# Fitting a minibinder to a DUF4920 protein

How can a small protein hold a surface where aromatic rings lie among charged side chains? The rings offer nonpolar contact, while the charges need water or a polar partner. That is the problem posed by this site on a DUF4920 domain-containing protein from Flavobacteriales. All structures and binding effects here are computed, not measured.

Target sequence: MKRIIFSLSVLALISCKDVSKEPSQENTQDAKDMAIASETKYASFGEKIDEENVISASEMKAKFDAMSVGDTLDVKFKSTVDKVCKEKGCWMKLKLADSLTSFVKFKDYKFFVPLDAENKETIVEGKAYITETPVEELKHYAQDAGKTEEEIAAITEPKKEYAFMATGVLMEKPTKQ

Starting binder, 79 residues: DLLFNKIKKLYKRIIRKIERIIRRLERKKQKLIKKVGHMHPPPPKEEKKILKLADQIRRQERLKRIVQVIFAIIDWIFN

The binder meets the target with two helices and the loop between them. Substitutions always refer to the binder. Each mutant is built on the running best and compared with it.

## The loop and the second helix

What does His40Asn + Arg58Phe do to binding? It is predicted to enhance it. In the loop, His40 lies against the target's Phe103, Lys105, Thr131 and Glu161. In a shifted pose, Asn40 keeps Phe103, hydrogen-bonds to Lys105 and reaches Lys159 through a backbone hydrogen bond. On the second helix, Phe58 makes no steady contact, but it removes an arginine's positive charge from beside the target's Lys88. Either new bonds or reduced repulsion could explain the gain, and both substitutions are carried forward.

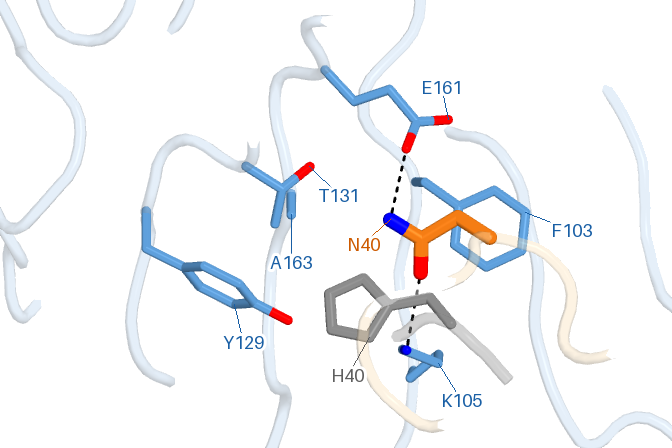
His40Asn near the target's Phe103, Lys105 and Glu161, with the old side chain gray, the new one orange and target residues blue. Each close-up shows one of several predicted models, with close polar atoms joined by dashes; some don't hold up in repeat predictions, and the text doesn't count them.

Is Glu47Asn + Leu51Val a stronger binder? Yes, it is predicted to be stronger. Glu47 touches the target's Cys90, whereas the shorter, neutral Asn47 rests against Tyr109 and hydrogen-bonds to it. Val51 gives up leucine's contact with Cys90 but keeps Lys88, Tyr109 and Phe112. The binder's His38 also gains a hydrogen bond to the target's Glu137. Smaller side chains may let this helix settle more comfortably, and the pair joins the running best.

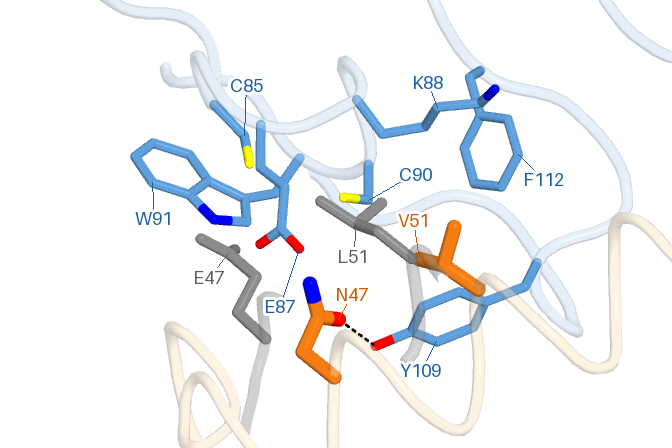
Glu47Asn and Leu51Val among the target's Lys88, Cys90, Tyr109 and Phe112.

Does binding rise after Asn5Leu + Asn40His? No, the prediction stays flat, and the running best stands. Position 5 has no steady target contact with either residue. Asn40 by now hydrogen-bonds to the target's Lys105 and Glu161, and histidine does the same, although the binder loses a Met39 backbone bond and Asn47's nonpolar contact with Tyr109. Both polar side chains seem to serve, which cautions against crediting the earlier gain to asparagine alone.

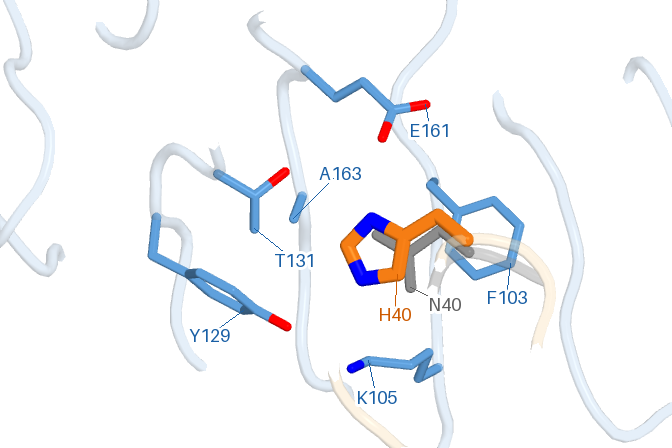
Asn40His beside the target's Phe103, Lys105 and Glu161.

## Along the second helix

Does Arg59Met + Ile77Val weaken or strengthen binding? Neither, as modelled, so it is set aside. Position 59 stays clear of the target, and valine touches the target's Arg3 just as isoleucine does. The missing methyl group appears to matter little.

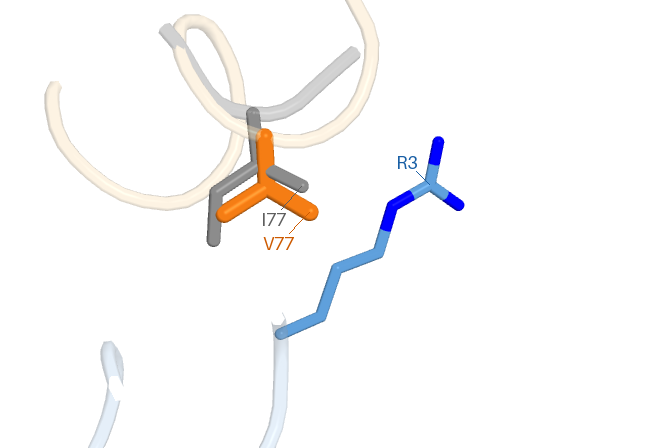
Ile77Val beside the target's Arg3, with the old binder laid onto the new pose.

Should you prioritize Phe58Lys + Arg62Lys? There is no particular reason to, as predicted binding is unchanged, and neither is kept. The pose shifts, Lys58 hydrogen-bonds to the backbone of the target's Lys110, and the binder's Pro42 meets Lys105. Position 62 remains out of contact. A positive charge at 58 thus seems tolerable when it finds a partner.

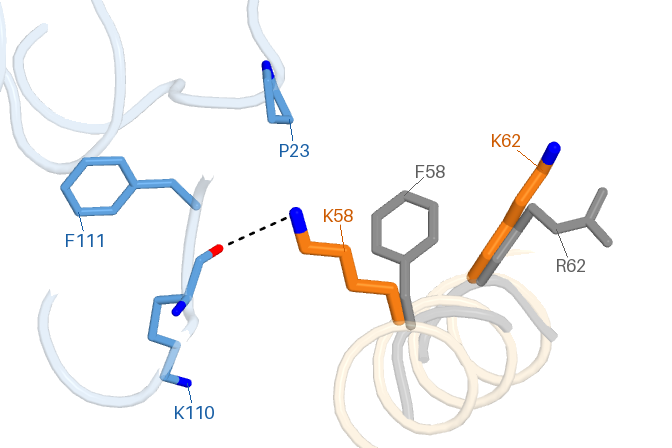
Phe58Lys and Arg62Lys with the target's Lys110 and Phe111, the old binder laid onto the new pose.

What effect does Val51Phe + Phe78Arg have? It is predicted to impair binding and is dropped. Phe51 keeps valine's neighbours and adds the target's Glu87 and Cys90, while position 78 has no steady contact before or after. Touching more is not necessarily fitting better: the rigid ring may crowd a space that suits valine, though Arg78 could contribute.

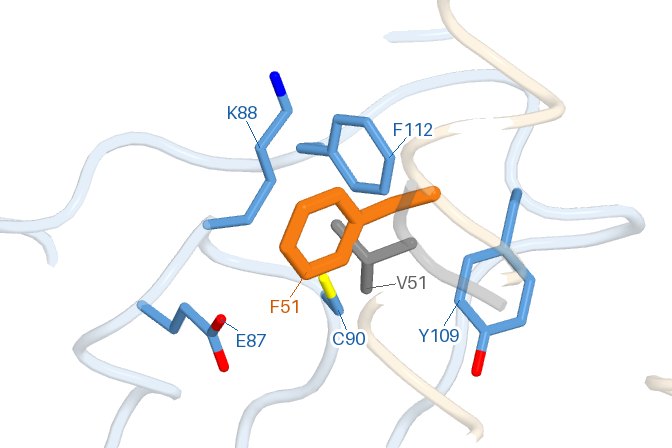
Val51Phe among the target's Glu87, Lys88, Cys90, Tyr109 and Phe112.

Does Asp55Gln + Phe78Lys make a stronger binder? No, it is expected to bind about as well, and the running best stays. Asp55's salt bridge to the target's Lys88 dwindles to a glancing touch with glutamine, while the binder's Val51 picks up Cys90. The bridge appears dispensable, perhaps because water competes for both charges. Lys78 makes no steady contact, and tolerance of a positive charge there points to Phe51 as the likelier cause of the previous loss.

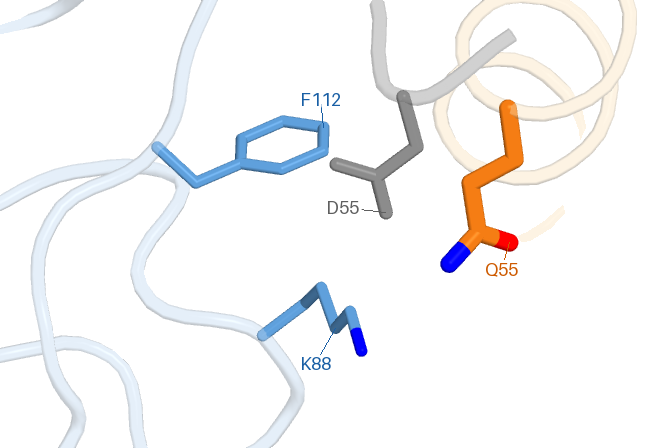
Asp55Gln near the target's Lys88 and Phe112.

## The middle of the loop

Does binding go up with Asn40Phe + Pro41Met? No, it falls sharply in the prediction, and the pair is discarded. Phe40 spreads over the target's Phe103, Lys105, Tyr129, Thr131 and Ala163, but its ring cannot replace asparagine's side-chain hydrogen bonds. Met41 keeps Phe103 and gains a backbone bond to Tyr141, yet loses proline's contact with Trp91. The pose shifts, and the binder's His38 and Met39 lose hydrogen bonds. Covering charged groups with a nonpolar ring and loosening the loop are both plausible costs.

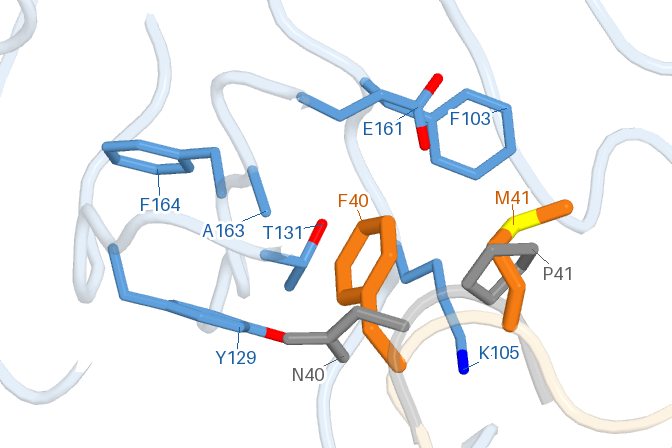
Asn40Phe and Pro41Met near the target's Phe103, Lys105 and Tyr129, with the old binder laid onto the new pose.

Is binding weakened or strengthened by Pro41Phe + Pro42Val? Neither; it is predicted to hold steady, and the prolines stay. Phe41 leaves the target's Trp91 and Phe103 for Tyr141, while Val42, like the proline before it, only brushes the surface. In the shifted pose, the binder's Gln30, Gly37 and His38 lose hydrogen bonds, but Met39 and Asn40 make new backbone bonds to the target's Tyr129 and Lys105. The loop appears to have a second, comparable arrangement.

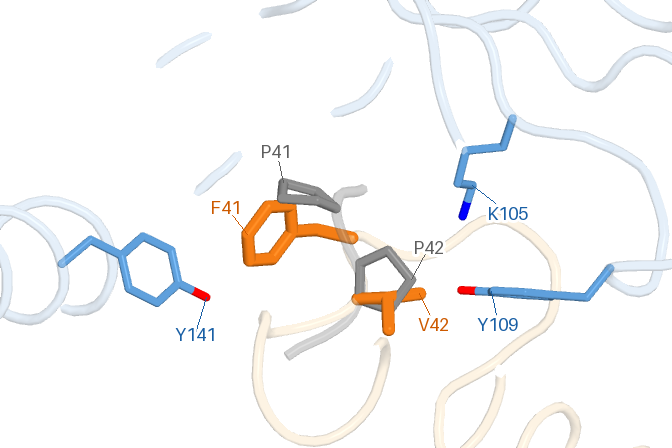
Pro41Phe and Pro42Val with the target's Lys105, Tyr109 and Tyr141, the old binder laid onto the new pose.

## The two helices and the loop's edge

Is Arg59Gln + Trp76Tyr worth prioritizing? Not particularly: computed binding is unchanged, and it is not kept. Neither position holds the target steadily, before or after. The pose shifts and the binder's Pro42 meets the target's Lys105, to no evident benefit.

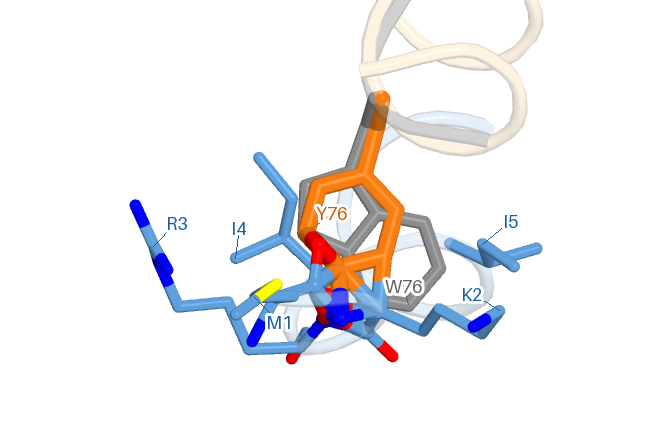
Trp76Tyr with the target's Met1 through Ile5, the old binder laid onto the new pose.

What does Lys29Arg + Phe78Tyr do to binding? It is predicted to impair it severely, and both are discarded. In the running best, Lys29 on the first helix hydrogen-bonds to the backbone of the target's Asp108, while Phe78 has no steady contact. Arginine's broad, flat tip might fit poorly where lysine's compact amine sits. However, the mutant cannot be placed reliably on the target, so its contacts are unknown and the cause is uncertain.

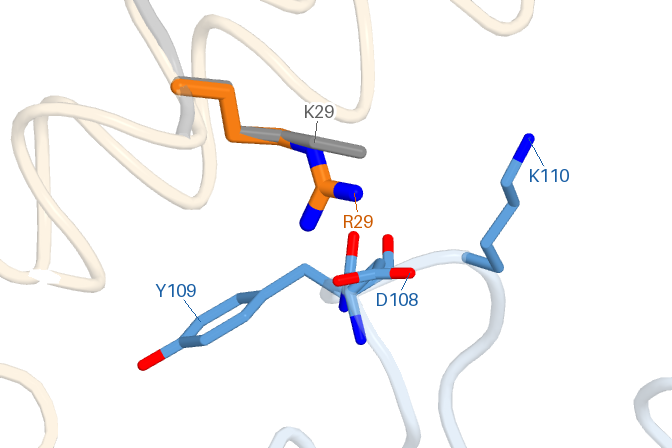
Lys29Arg near the target's Asp108, Tyr109 and Lys110, with the mutant laid onto the earlier design's pose.

Does the His38Tyr + Ile73Phe mutant bind more strongly? No, about equally in the prediction, so the running best stands. His38's hydrogen bond to the target's Glu137 gives way to tyrosine lying against Tyr129 and Thr131, apparently an even exchange. Position 73 stays off the interface.

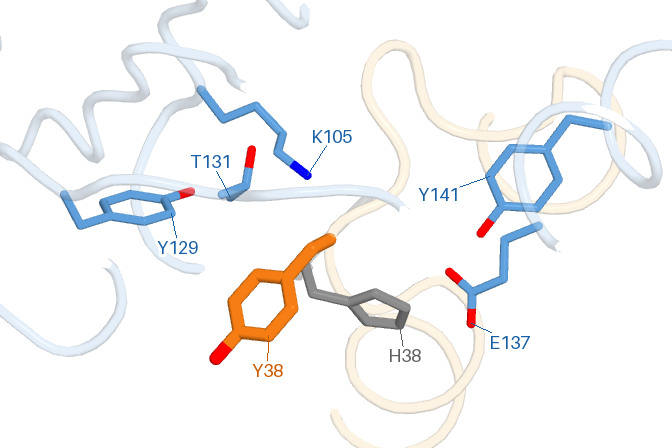
His38Tyr near the target's Tyr129, Thr131 and Glu137.

Does binding rise after Asn47Glu + Phe58Glu? No, it is predicted to fall, and neither is kept. Glu47 returns to the target's Cys90 and gives up the hydrogen bond to Tyr109. As the pose shifts, the binder's Val51 loses Tyr109 too, and Glu58 finds no steady partner. This supports the value of engaging Tyr109, although the new charge at 58 may share responsibility.

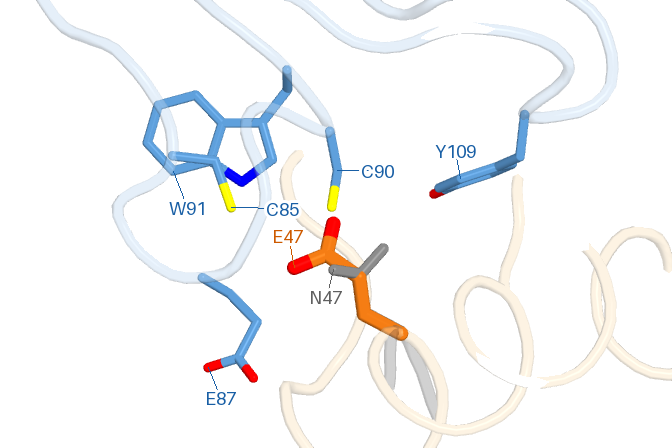
Asn47Glu among the target's Glu87, Cys90, Trp91 and Tyr109.

Does Pro41Asp + Ile77Leu weaken or strengthen binding? It weakens predicted binding greatly and is dropped. Asp41 gains a salt bridge to the target's Lys93 and a backbone bond to Lys159, but leaves Trp91 and sits near the like-charged Glu161. The pose shifts, and the binder loses the bonds from Gly37 to Lys105 and from Asn40 to Glu161. Leu77 only grazes the target's Arg3. Since valine is tolerated at 77, the likelier cost is an acid between an aromatic patch and another acid.

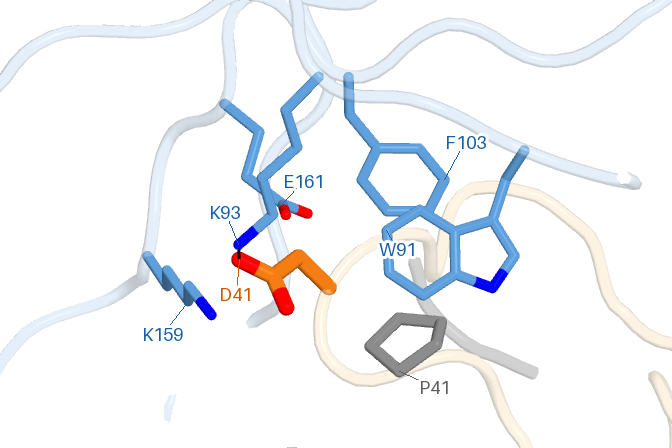
Pro41Asp among the target's Trp91, Lys93, Phe103, Lys159 and Glu161.

## The rim of the interface

Should Glu61Asp + Ile66Met be a priority? There is little reason, since modelled binding is unchanged, and it is set aside. Shortening Glu61 removes only a faint touch on the target's Lys110, and position 66 has no steady contact either way.

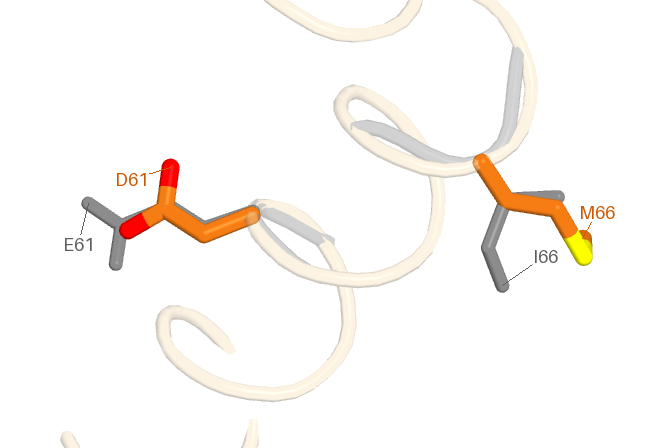
Glu61Asp and Ile66Met, with the old binder laid onto the new pose and no target residue near enough to draw.

How does Met39Gln + Phe58Met affect binding? It leaves the prediction unchanged, and neither is carried forward. Gln39 still rests on the target's Tyr141 but lacks the backbone bond to Lys105, and the binder's Gly37 and His38 lose hydrogen bonds too. Meanwhile, Met58 reaches the target's Lys110 and Phe112, and the binder's Pro42 meets Trp91. Gains and losses may cancel.

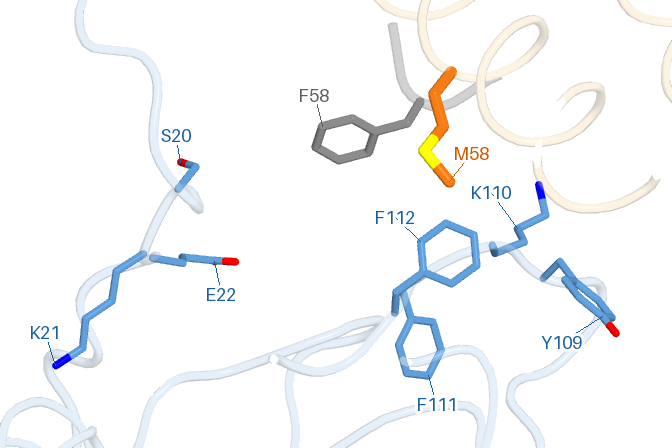
Phe58Met near the target's Lys110, Phe111 and Phe112.

Is Asn5Leu + Met39Arg a stronger binder? Yes, it is predicted to be stronger, and it becomes the running best. Leu5 makes no steady contact. Like methionine, Arg39 lies against the target's Tyr141 and makes a backbone bond to Lys105. The binder's His38 trades Glu137 for Thr131, and Val51 gains Cys90. Arginine can pair favorably with aromatic rings, and Leu5 might steady the first helix, but the contacts do not clearly explain the gain.

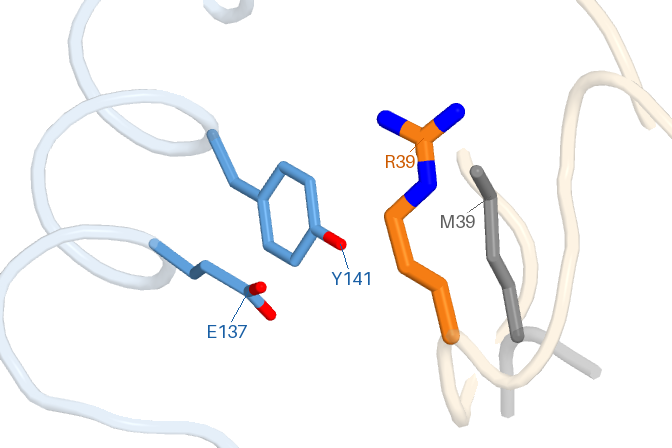
Met39Arg near the target's Glu137 and Tyr141.

## What this target wants

The best design overall combines Asn5Leu + Met39Arg + His40Asn + Glu47Asn + Leu51Val + Arg58Phe. It is predicted to bind far better than the start, with a confidently modelled interface.

Final binder: DLLFLKIKKLYKRIIRKIERIIRRLERKKQKLIKKVGHRNPPPPKENKKIVKLADQIFRQERLKRIVQVIFAIIDWIFN

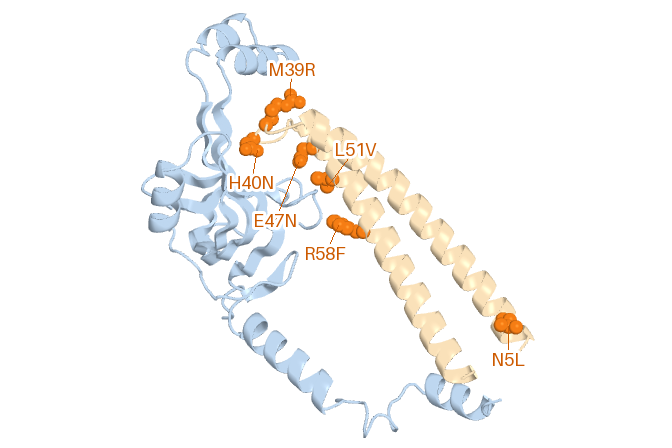
The whole final complex, with the target pale blue, the binder pale orange and side chains that differ from the start as orange spheres.

On the first helix, the predictions favor keeping Lys29, which joins Gln30 in hydrogen-bonding to the target's Asp108, with nonpolar Ile33 against Asp108 and Tyr109. In the loop, they favor backbone bonds to the target's Lys105, a long side chain such as Arg39 along Tyr141, polar asparagine or histidine at 40, and Pro41 against Trp91 and Phe103, though phenylalanine is tolerated there in another arrangement.

On the second helix, they favor neutral Asn47 bonded to the target's Tyr109, nonpolar Ile50 beside it, and compact Val51 against Lys88, Cys90, Tyr109 and Phe112. Phe58 ends up against the target's Lys110 and Phe112, but methionine or lysine also serves, and Asp55's salt bridge seems optional.

The predictions argue against an acid at 41 or 47, a bulky ring at 51, phenylalanine at 40 combined with methionine at 41 and, less certainly, arginine at 29. Because substitutions come in pairs, these single-position preferences remain inferences.